Tuning an antibody against an Mrr domain protein

The starting design is an antibody Fv that sits across the helices, strands and loops of its target, a type IV restriction endonuclease Mrr domain-containing protein from Actinomycetes. All structures and binding effects here are a model's plausible guesses, not measurements.

Target: MWAARYASAAWDLPLGDVGPDVVNDRASRAQHEIDVMALGAGGRRGDVHAPIAMLGEAKSTNDLRTTSVLARLERIRAVLLARGLDAGSALLVLFSRAGFTADLVTAAAERDEVRLVDLDVLYDAAR

Starting design: VH: QVQLKESGPGILQPSQTLSLTCSFSGFSLKSNSYGVSWIRQPSGKGLEWLAHITGDDVKDYNPSLKSRLKISKDTSNNQVFLKITSVDTADTATYYCVQGPDNYWGQGTSVTVSS VL: DIVLTQSPGSLAVSLGQRATISCRASESVYESDDNFLHWYQQKPGQPPKLLIYRASNRQSGIPDRFSGSGSRTDFTLTINPVEADDVATYYCQQTLDLPITFGAGTKLEIK

Modelled complex:
């Protein structure tokens, strides 16, 4: 996911391996597709001790991102934490072309670990 | 130096509500995604997971007991609470609170439900 | 619920010998290149103590005579050599799926 690597460079957050993943959450009767799971610096897929640095939703849709997407990322982090994984410091990153609702923007402004990224701005800056 | 300590009523009667408190130090449930779980163990028997809560207030319950369980926290005082309503003798156990992901356990508190 | 079946329920092992404890899960506890099965030691009057996490990783401070192996549904805790301090009950636990569940325990004694 190139968007995740461009954003992390702007935040001085070095990343290891980045890719999609699936987390099965039978308690919620959900299979969570994660667009972006990024490991911390030097972390490689298969490294049992690598911390999780980022969980991201990068679906390009015409719909506005809402607090429900944030709640889903929070749920995924909680599931990973309950399994005993090092997910507690993960950034929760929402990517969108269609923008974000006002209540989501307010929630993100109050929390350093929640990041909202406009994909059109990010890709224009990268060119 | 992570420490957790459970407290509860010791003894109560059937139909009452069991209220448990986990008081901890050495970590915080503010923004850092630590979690606290409640696990119980009847005397001479195995372990049963009851519930957990995270710093982001995400909660999960054992579905076999979910209608009777309520977990909550007081982040500023470093406490987590568990309530179990309508207790009976099957709720007699030692109750532990456990910090995740680092796996620190309290010493446990004994609860006896007797009529 | 994922049911964990431990065997044997109890065993007696001479000092210096090998103890082997089995845990079988009713469903696979494997996801994303990891097995979410853990081993605990519990002595009377004490809380459980984590020995092995994610099938084969020793927790900090655990001697290397404790080892874990297995994958998906079949797991083994090995204690080799057994020492007097190892008299305890041992539990497996899975954390892949809620509710989190434990095996019924295996009591180790010295004969």
């Amino acid at each position: 996911m190139w968007a995740a690597r461009y954003a992390s460079a702007a935040w001085d957050l070095p990343l290891g391996d980045v890719g999609p993943d699936v987390v099965n959450d039978r308690a919620s009767r959900a299979q969570h597709e994660i667009d972006v799971m990024a490991l911390g610096a030097g972390g490689r897929r298969g490294d049992v001790h690598a911390p999780i640095a980022m969980l991201g939703e990068a679906k390009s849709t015409n719909d506005l991102r809402t607090t429900s997407v944030l709640a889903r990322l929070e749920r995924i982090r909680a599931v990973l934490l309950a399994r005993g994984l090092d997910a507690g410091s993960a950034l929760l990153v929402l990517f969108s072309r269609a923008g974000f609702t006002a209540d989501l923007v307010t929630a993100a402004a109050e929390r350093d670990e929640v990041r909202l990224v406009d994909l059109d701005v990010l890709y224009d800056a990268a060119r | 130096q992570v420490q957790l300590k459970e407290s509860g009523p010791g003894i109560l009667q059937p139909s009452q509500t069991l209220s448990l408190t986990c008081s901890f130090s050495g970590f915080s449930l503010k923004s850092n995604s630590y979690g606290v779980s409640w696990i119980r163990q009847p005397s001479g028997k195995g372990l049963e997971w009851l519930a957990h809560i995270t710093g982001d207030d995400v909660k999960d319950y054992n579905p076999s007991l979910k209608s009777r369980l309520k977990i909550s926290k007081d982040t500023s005082n470093n406490q987590v609470f568990l309530k179990i309503t309508s207790v009976d003798t099957a709720d007699t156990a030692t109750y532990y609170c456990v910090q995740g992901p680092d796996n620190y356990w309290g010493q446990g508190t004994s609860v006896t439900v007797s009529s | 619920d994922i049911v964990l079946t431990q065997s044997p329920g109890s065993l007696a092992v001479s000092l210096g010998q090998r103890a082997t404890i089995s845990c079988r899960a009713s469903e696979s506890v494997y996801e994303s290149d990891d097995n979410f099965l853990h081993w605990y030691q519990q002595k009377p009057g004490q809380p459980p103590k984590l020995l092995i996490y994610r099938a084969s990783n020793r927790q900090s401070g655990i001697p290397d005579r404790f080892s874990g192996s297995g994958s998906r549904t079949d797991f083994t805790l090995t204690i080799n050599p057994v020492e007097a301090d190892d008299v305890a009950t041992y539990y497996c636990q899975q954390t892949l799926d809620l509710p989190i569940t434990f095996g019924a325990g295996t009591k180790l004694e010295i004969k």

Numbering runs sequentially along each chain, and residues marked heavy or light are the antibody's. Heavy Asp56 and Asp60 form salt bridges with target Arg77, Arg111 and Arg75, while heavy Pro101 rests on target Leu81. The light chain surrounds target Arg83 and pairs with target Arg26. Each variant is compared with its parent, the best design so far.

What does glycine in place of heavy Asn32 do? Result: it is predicted to bind better and becomes the parent. In CDR-H1, the asparagine grazes target Gly88, whereas the glycine lightly meets target Arg77 and Leu81. Glycine may let the loop settle differently, though such faint contacts explain little.

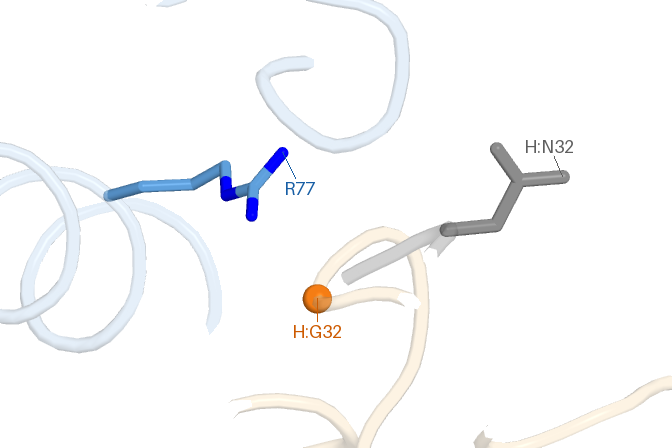
Glycine (orange) replaces heavy Asn32 (gray) near target Arg77 (blue), with the old binder laid onto the new pose. Throughout, dashed lines are the polar contacts of just the one model drawn; the text follows the consensus of the predictions, so the two can differ.

How about serine in place of heavy Gly32, with proline in place of light Thr95? Result: computed binding drops sharply, and the model finds no reliable placement. In the parent, light Thr95 in CDR-L3 lies against target Arg83 and hydrogen-bonds to its backbone. Proline cannot donate that bond, a plausible cause, but the serine may share the blame.

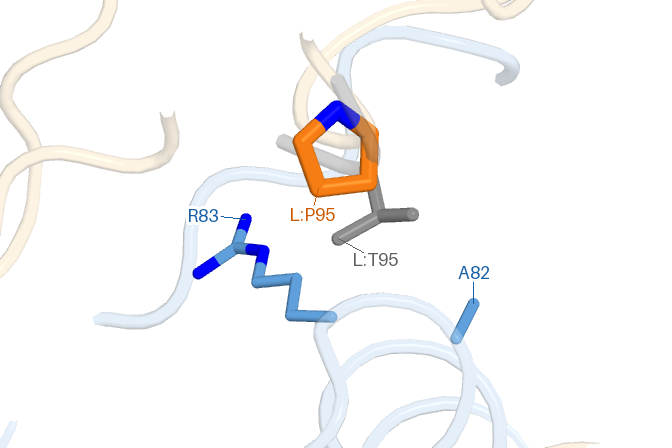
Proline replaces light Thr95 beside target Ala82 and Arg83.

What happens with asparagine in place of light Leu96? Result: the variant underperforms in silico. Both residues hydrogen-bond to target Arg83 through their own backbone, so the contacts don't explain the loss. Leucine may better support the shape of CDR-L3.

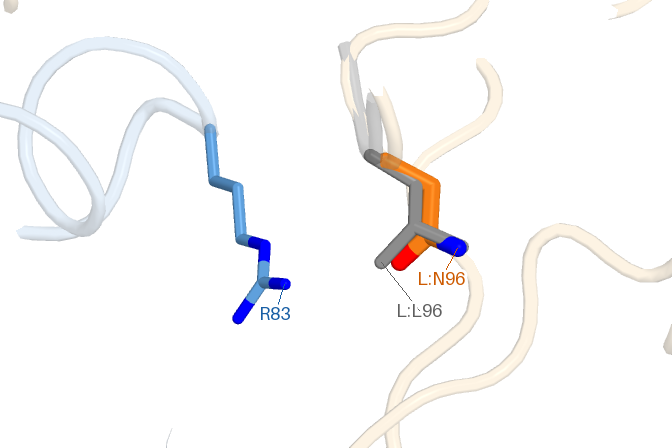
Asparagine replaces light Leu96 near target Arg83.

And aspartate in place of light Asn35? Result: computed binding is about the same, so the parent stays. Neither residue at this CDR-L1 position keeps a lasting contact with the target, which presumably leaves the new charge without a partner.

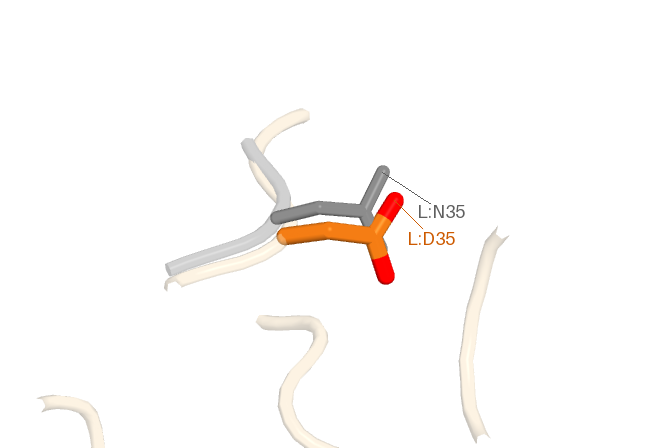
Aspartate replaces light Asn35, with no target residue close enough to draw.

Does lysine in place of light Tyr53 matter? Result: predicted binding holds level, and the mutation is left behind. This framework tyrosine only brushes target His49 in the parent. Lysine brushes target Val48 and Gly84 instead, and light Arg54 gains a hydrogen bond to the latter's backbone. The position looks peripheral.

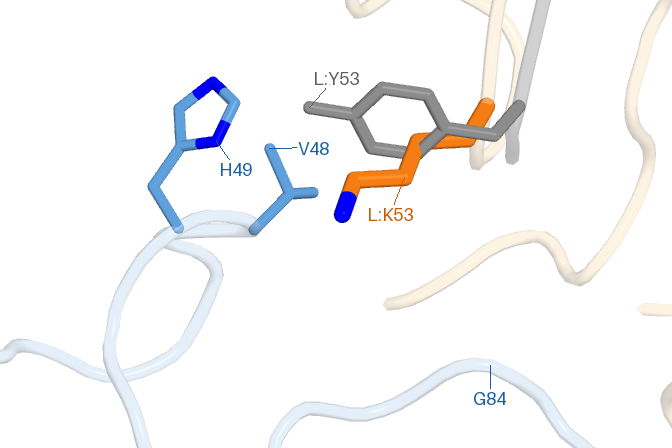
Lysine replaces light Tyr53 near target Val48, His49 and Gly84.

What about leucine in place of heavy Gly100? Result: it outperforms in silico and is carried forward. The CDR-H3 glycine has no steady contact, but leucine nestles against target Ala82, and neighboring heavy Pro101 gains contact with target Gly84. A nonpolar side chain probably fills spare room beside this hydrophobic end of the helix.

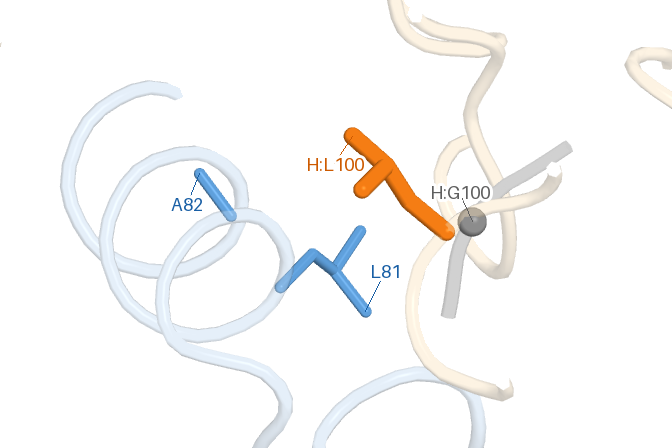
Leucine replaces heavy Gly100 next to target Leu81 and Ala82.

How does asparagine in place of heavy Asp56 fare? Result: it is computed to be neutral and is not kept. The CDR-H2 aspartate pairs with target Arg77 and Arg111 but also sits near the like charges of target Glu74 and Glu113. Asparagine gives up the salt bridges, escapes the repulsion and hydrogen-bonds to target Glu74. These effects may cancel.

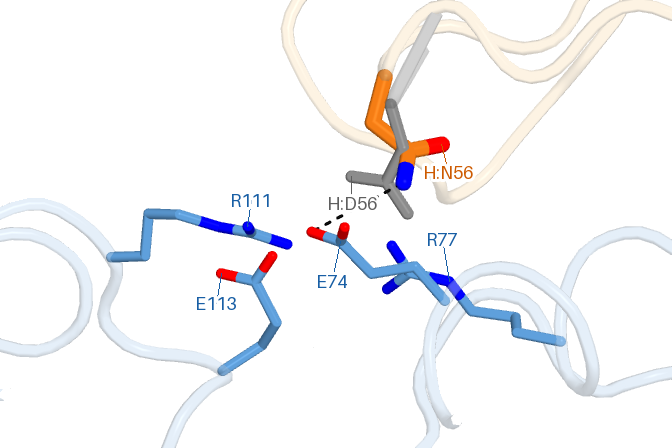
Asparagine replaces heavy Asp56 among target Glu74, Arg77, Arg111 and Glu113.

What follows from tyrosine in place of light Asp97? Result: the variant is predicted to bind far worse, with no dependable pose. In the parent, this CDR-L3 aspartate lies against target Arg26 in a salt bridge. Tyrosine removes the charge and adds bulk, either of which could disrupt the site.

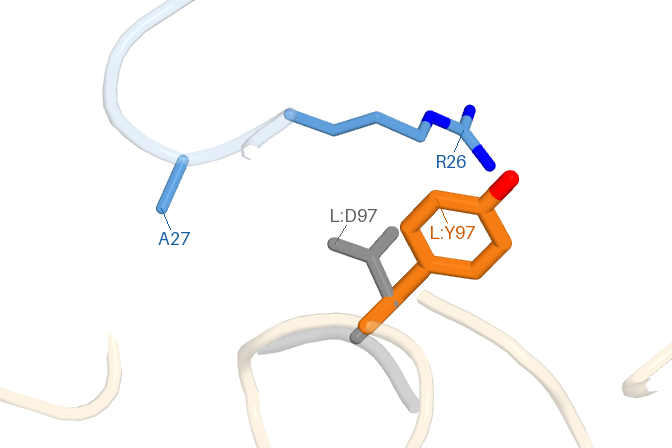
Tyrosine replaces light Asp97 near target Arg26 and Ala27, with the variant laid onto the earlier design's pose.

What about glutamine in place of heavy Lys59, with arginine in place of heavy Leu100? Result: computed binding goes down. Heavy position 59 skims target Arg75 either way. The arginine trades leucine's nonpolar contact with target Ala82 for a hydrogen bond to its backbone. That trade is the likelier cost, although the pair prevents a firm assignment.

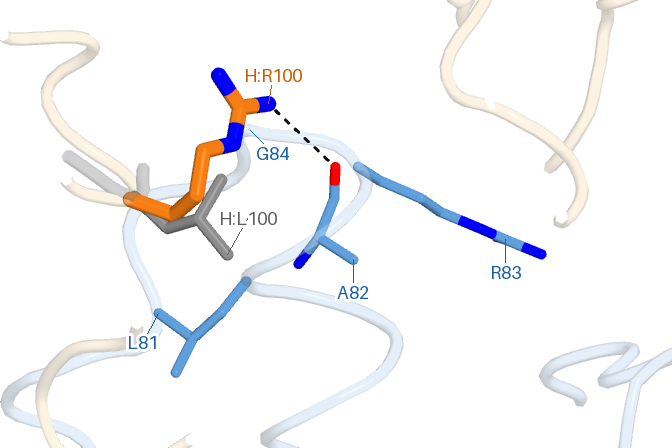
Arginine replaces heavy Leu100 beside target Leu81, Ala82, Arg83 and Gly84.

What does asparagine in place of heavy Gly32 do alongside aspartate in place of light Glu31? Result: predicted binding is roughly unchanged, and neither is kept. The shorter acid, in CDR-L1, retains the salt bridge to target Arg83 but loses its hydrogen bonds and packing with target Asn24. Restoring asparagine removes a backbone hydrogen bond that the glycine makes to target Arg77 in this parent, while heavy Ser33 and Tyr34 rearrange around target Arg77 and Gly88. Glycine's earlier advantage may depend on context, or be offset here.

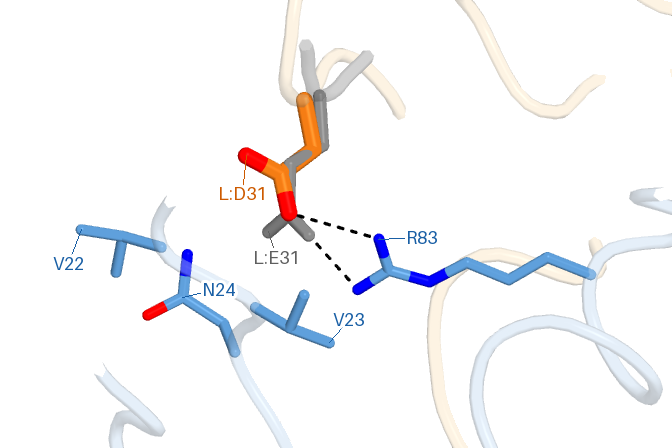
Aspartate replaces light Glu31 near target Asn24 and Arg83.

How about glutamate in place of heavy Asp56? Result: it ties in silico, so aspartate stays. The longer acid keeps the salt bridges to target Arg77 and Arg111 and remains close to target Glu74 and Glu113. The same balance of attraction and repulsion seems to apply.

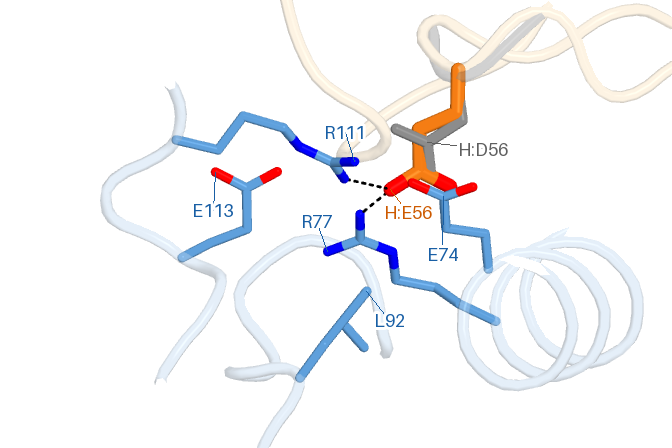
Glutamate replaces heavy Asp56 among target Glu74, Arg77, Arg111 and Glu113.

What happens with arginine in place of light Phe36 and isoleucine in place of light Leu96? Result: the pair is computed to be strongly unfavorable, and the antibody cannot be placed with confidence. The parent's CDR-L1 phenylalanine leans on target Arg83 and Leu85, so arginine would swap a nonpolar ring for a repelling charge. Isoleucine could also disturb the backbone bond from light Leu96 to target Arg83, and the effects cannot be separated.

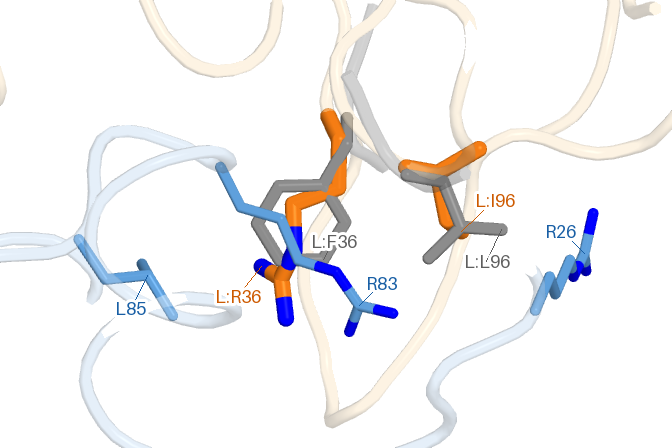
Arginine replaces light Phe36 and isoleucine replaces light Leu96 near target Arg26, Arg83 and Leu85.

And glutamate in place of heavy Asp60? Result: it is predicted to bind worse. The CDR-H2 salt bridge to target Arg75 survives, and heavy Asp56 even moves clear of target Glu113, so the contacts offer no clear reason. The longer side chain may fit less comfortably.

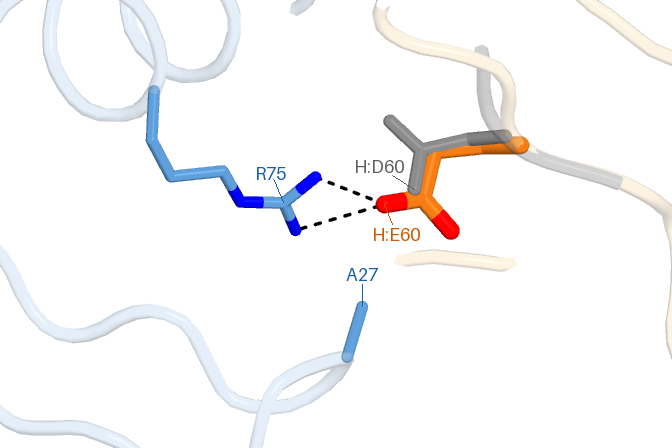
Glutamate replaces heavy Asp60 near target Ala27 and Arg75.

Does isoleucine in place of light Arg54 change things? Result: computed binding stays about level, and the parent is retained. In CDR-L2, isoleucine still touches target Val48 but loses arginine's hydrogen bond to that residue's backbone and its contact with target Leu85. A new salt bridge from light Asp33 to target Arg45 may compensate.

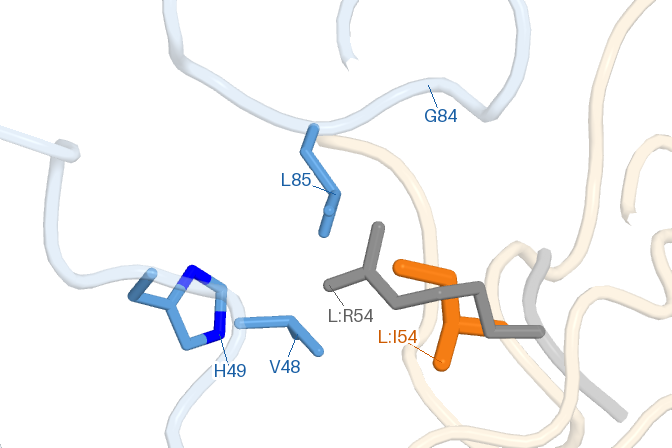
Isoleucine replaces light Arg54 beside target Val48, His49, Gly84 and Leu85.

What about proline in place of heavy Ser31, with asparagine in place of light Asp34? Result: computed binding goes up, and both are kept. The CDR-H1 serine only grazes target Glu113, whereas proline sits against target Arg111. Heavy Gly32 gains a backbone hydrogen bond to target Glu113, heavy Val58 reaches target Glu74, and heavy Tyr34 takes over packing against target Gly88 from heavy Ser33. In CDR-L1, light position 34 loses its faint contact with target Val48 and Leu85. Proline may brace its loop, but neither mutation is tested alone.

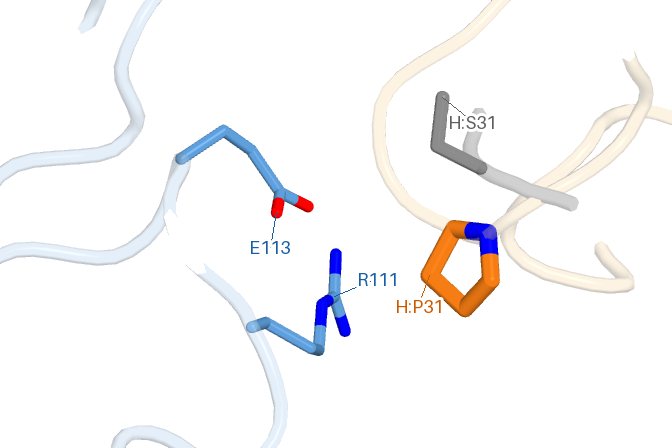
Proline replaces heavy Ser31 near target Arg111 and Glu113.

That variant is the best overall. With heavy Pro31, Gly32 and Leu100 and light Asn34, it has a confidently modelled interface and is predicted to bind far better than the start.

Final design: VH: QVQLKESGPGILQPSQTLSLTCSFSGFSLKPGSYGVSWIRQPSGKGLEWLAHITGDDVKDYNPSLKSRLKISKDTSNNQVFLKITSVDTADTATYYCVQLPDNYWGQGTSVTVSS VL: DIVLTQSPGSLAVSLGQRATISCRASESVYESDNNFLHWYQQKPGQPPKLLIYRASNRQSGIPDRFSGSGSRTDFTLTINPVEADDVATYYCQQTLDLPITFGAGTKLEIK

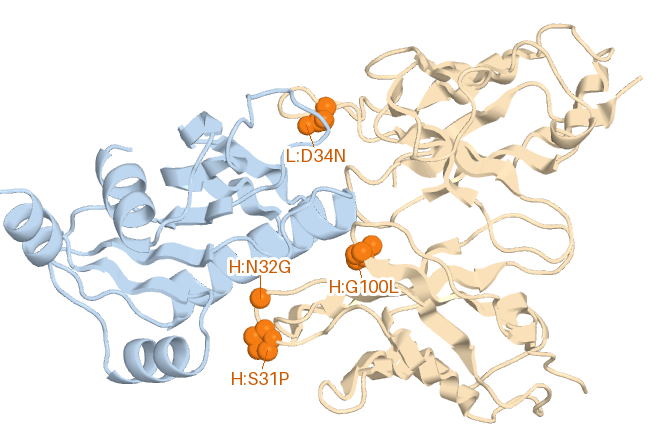
The final complex shows the target in pale blue, the binder in pale orange and the side chains that differ from the start as orange spheres.

Against this target, the predictions favor short acids at light 97 and heavy 60, facing target Arg26 and Arg75, and nonpolar cover for target Leu81 through Leu85 from heavy Leu100, heavy Pro101 and light Phe36. Around target Arg83, they favor keeping light Thr95 and Leu96, with an acid at light 31. Proline and glycine at heavy 31 and 32 suit the patch near target Arg111 and Glu113, with less certain individual credit. Heavy 56 and light 35, 53 and 54 tolerate the mutations tried. Avoid tyrosine at light 97, asparagine at light 96 and glutamate at heavy 60, and be wary of proline at light 95 or arginine at light 36 or heavy 100, each of which underperforms in silico as part of a pair.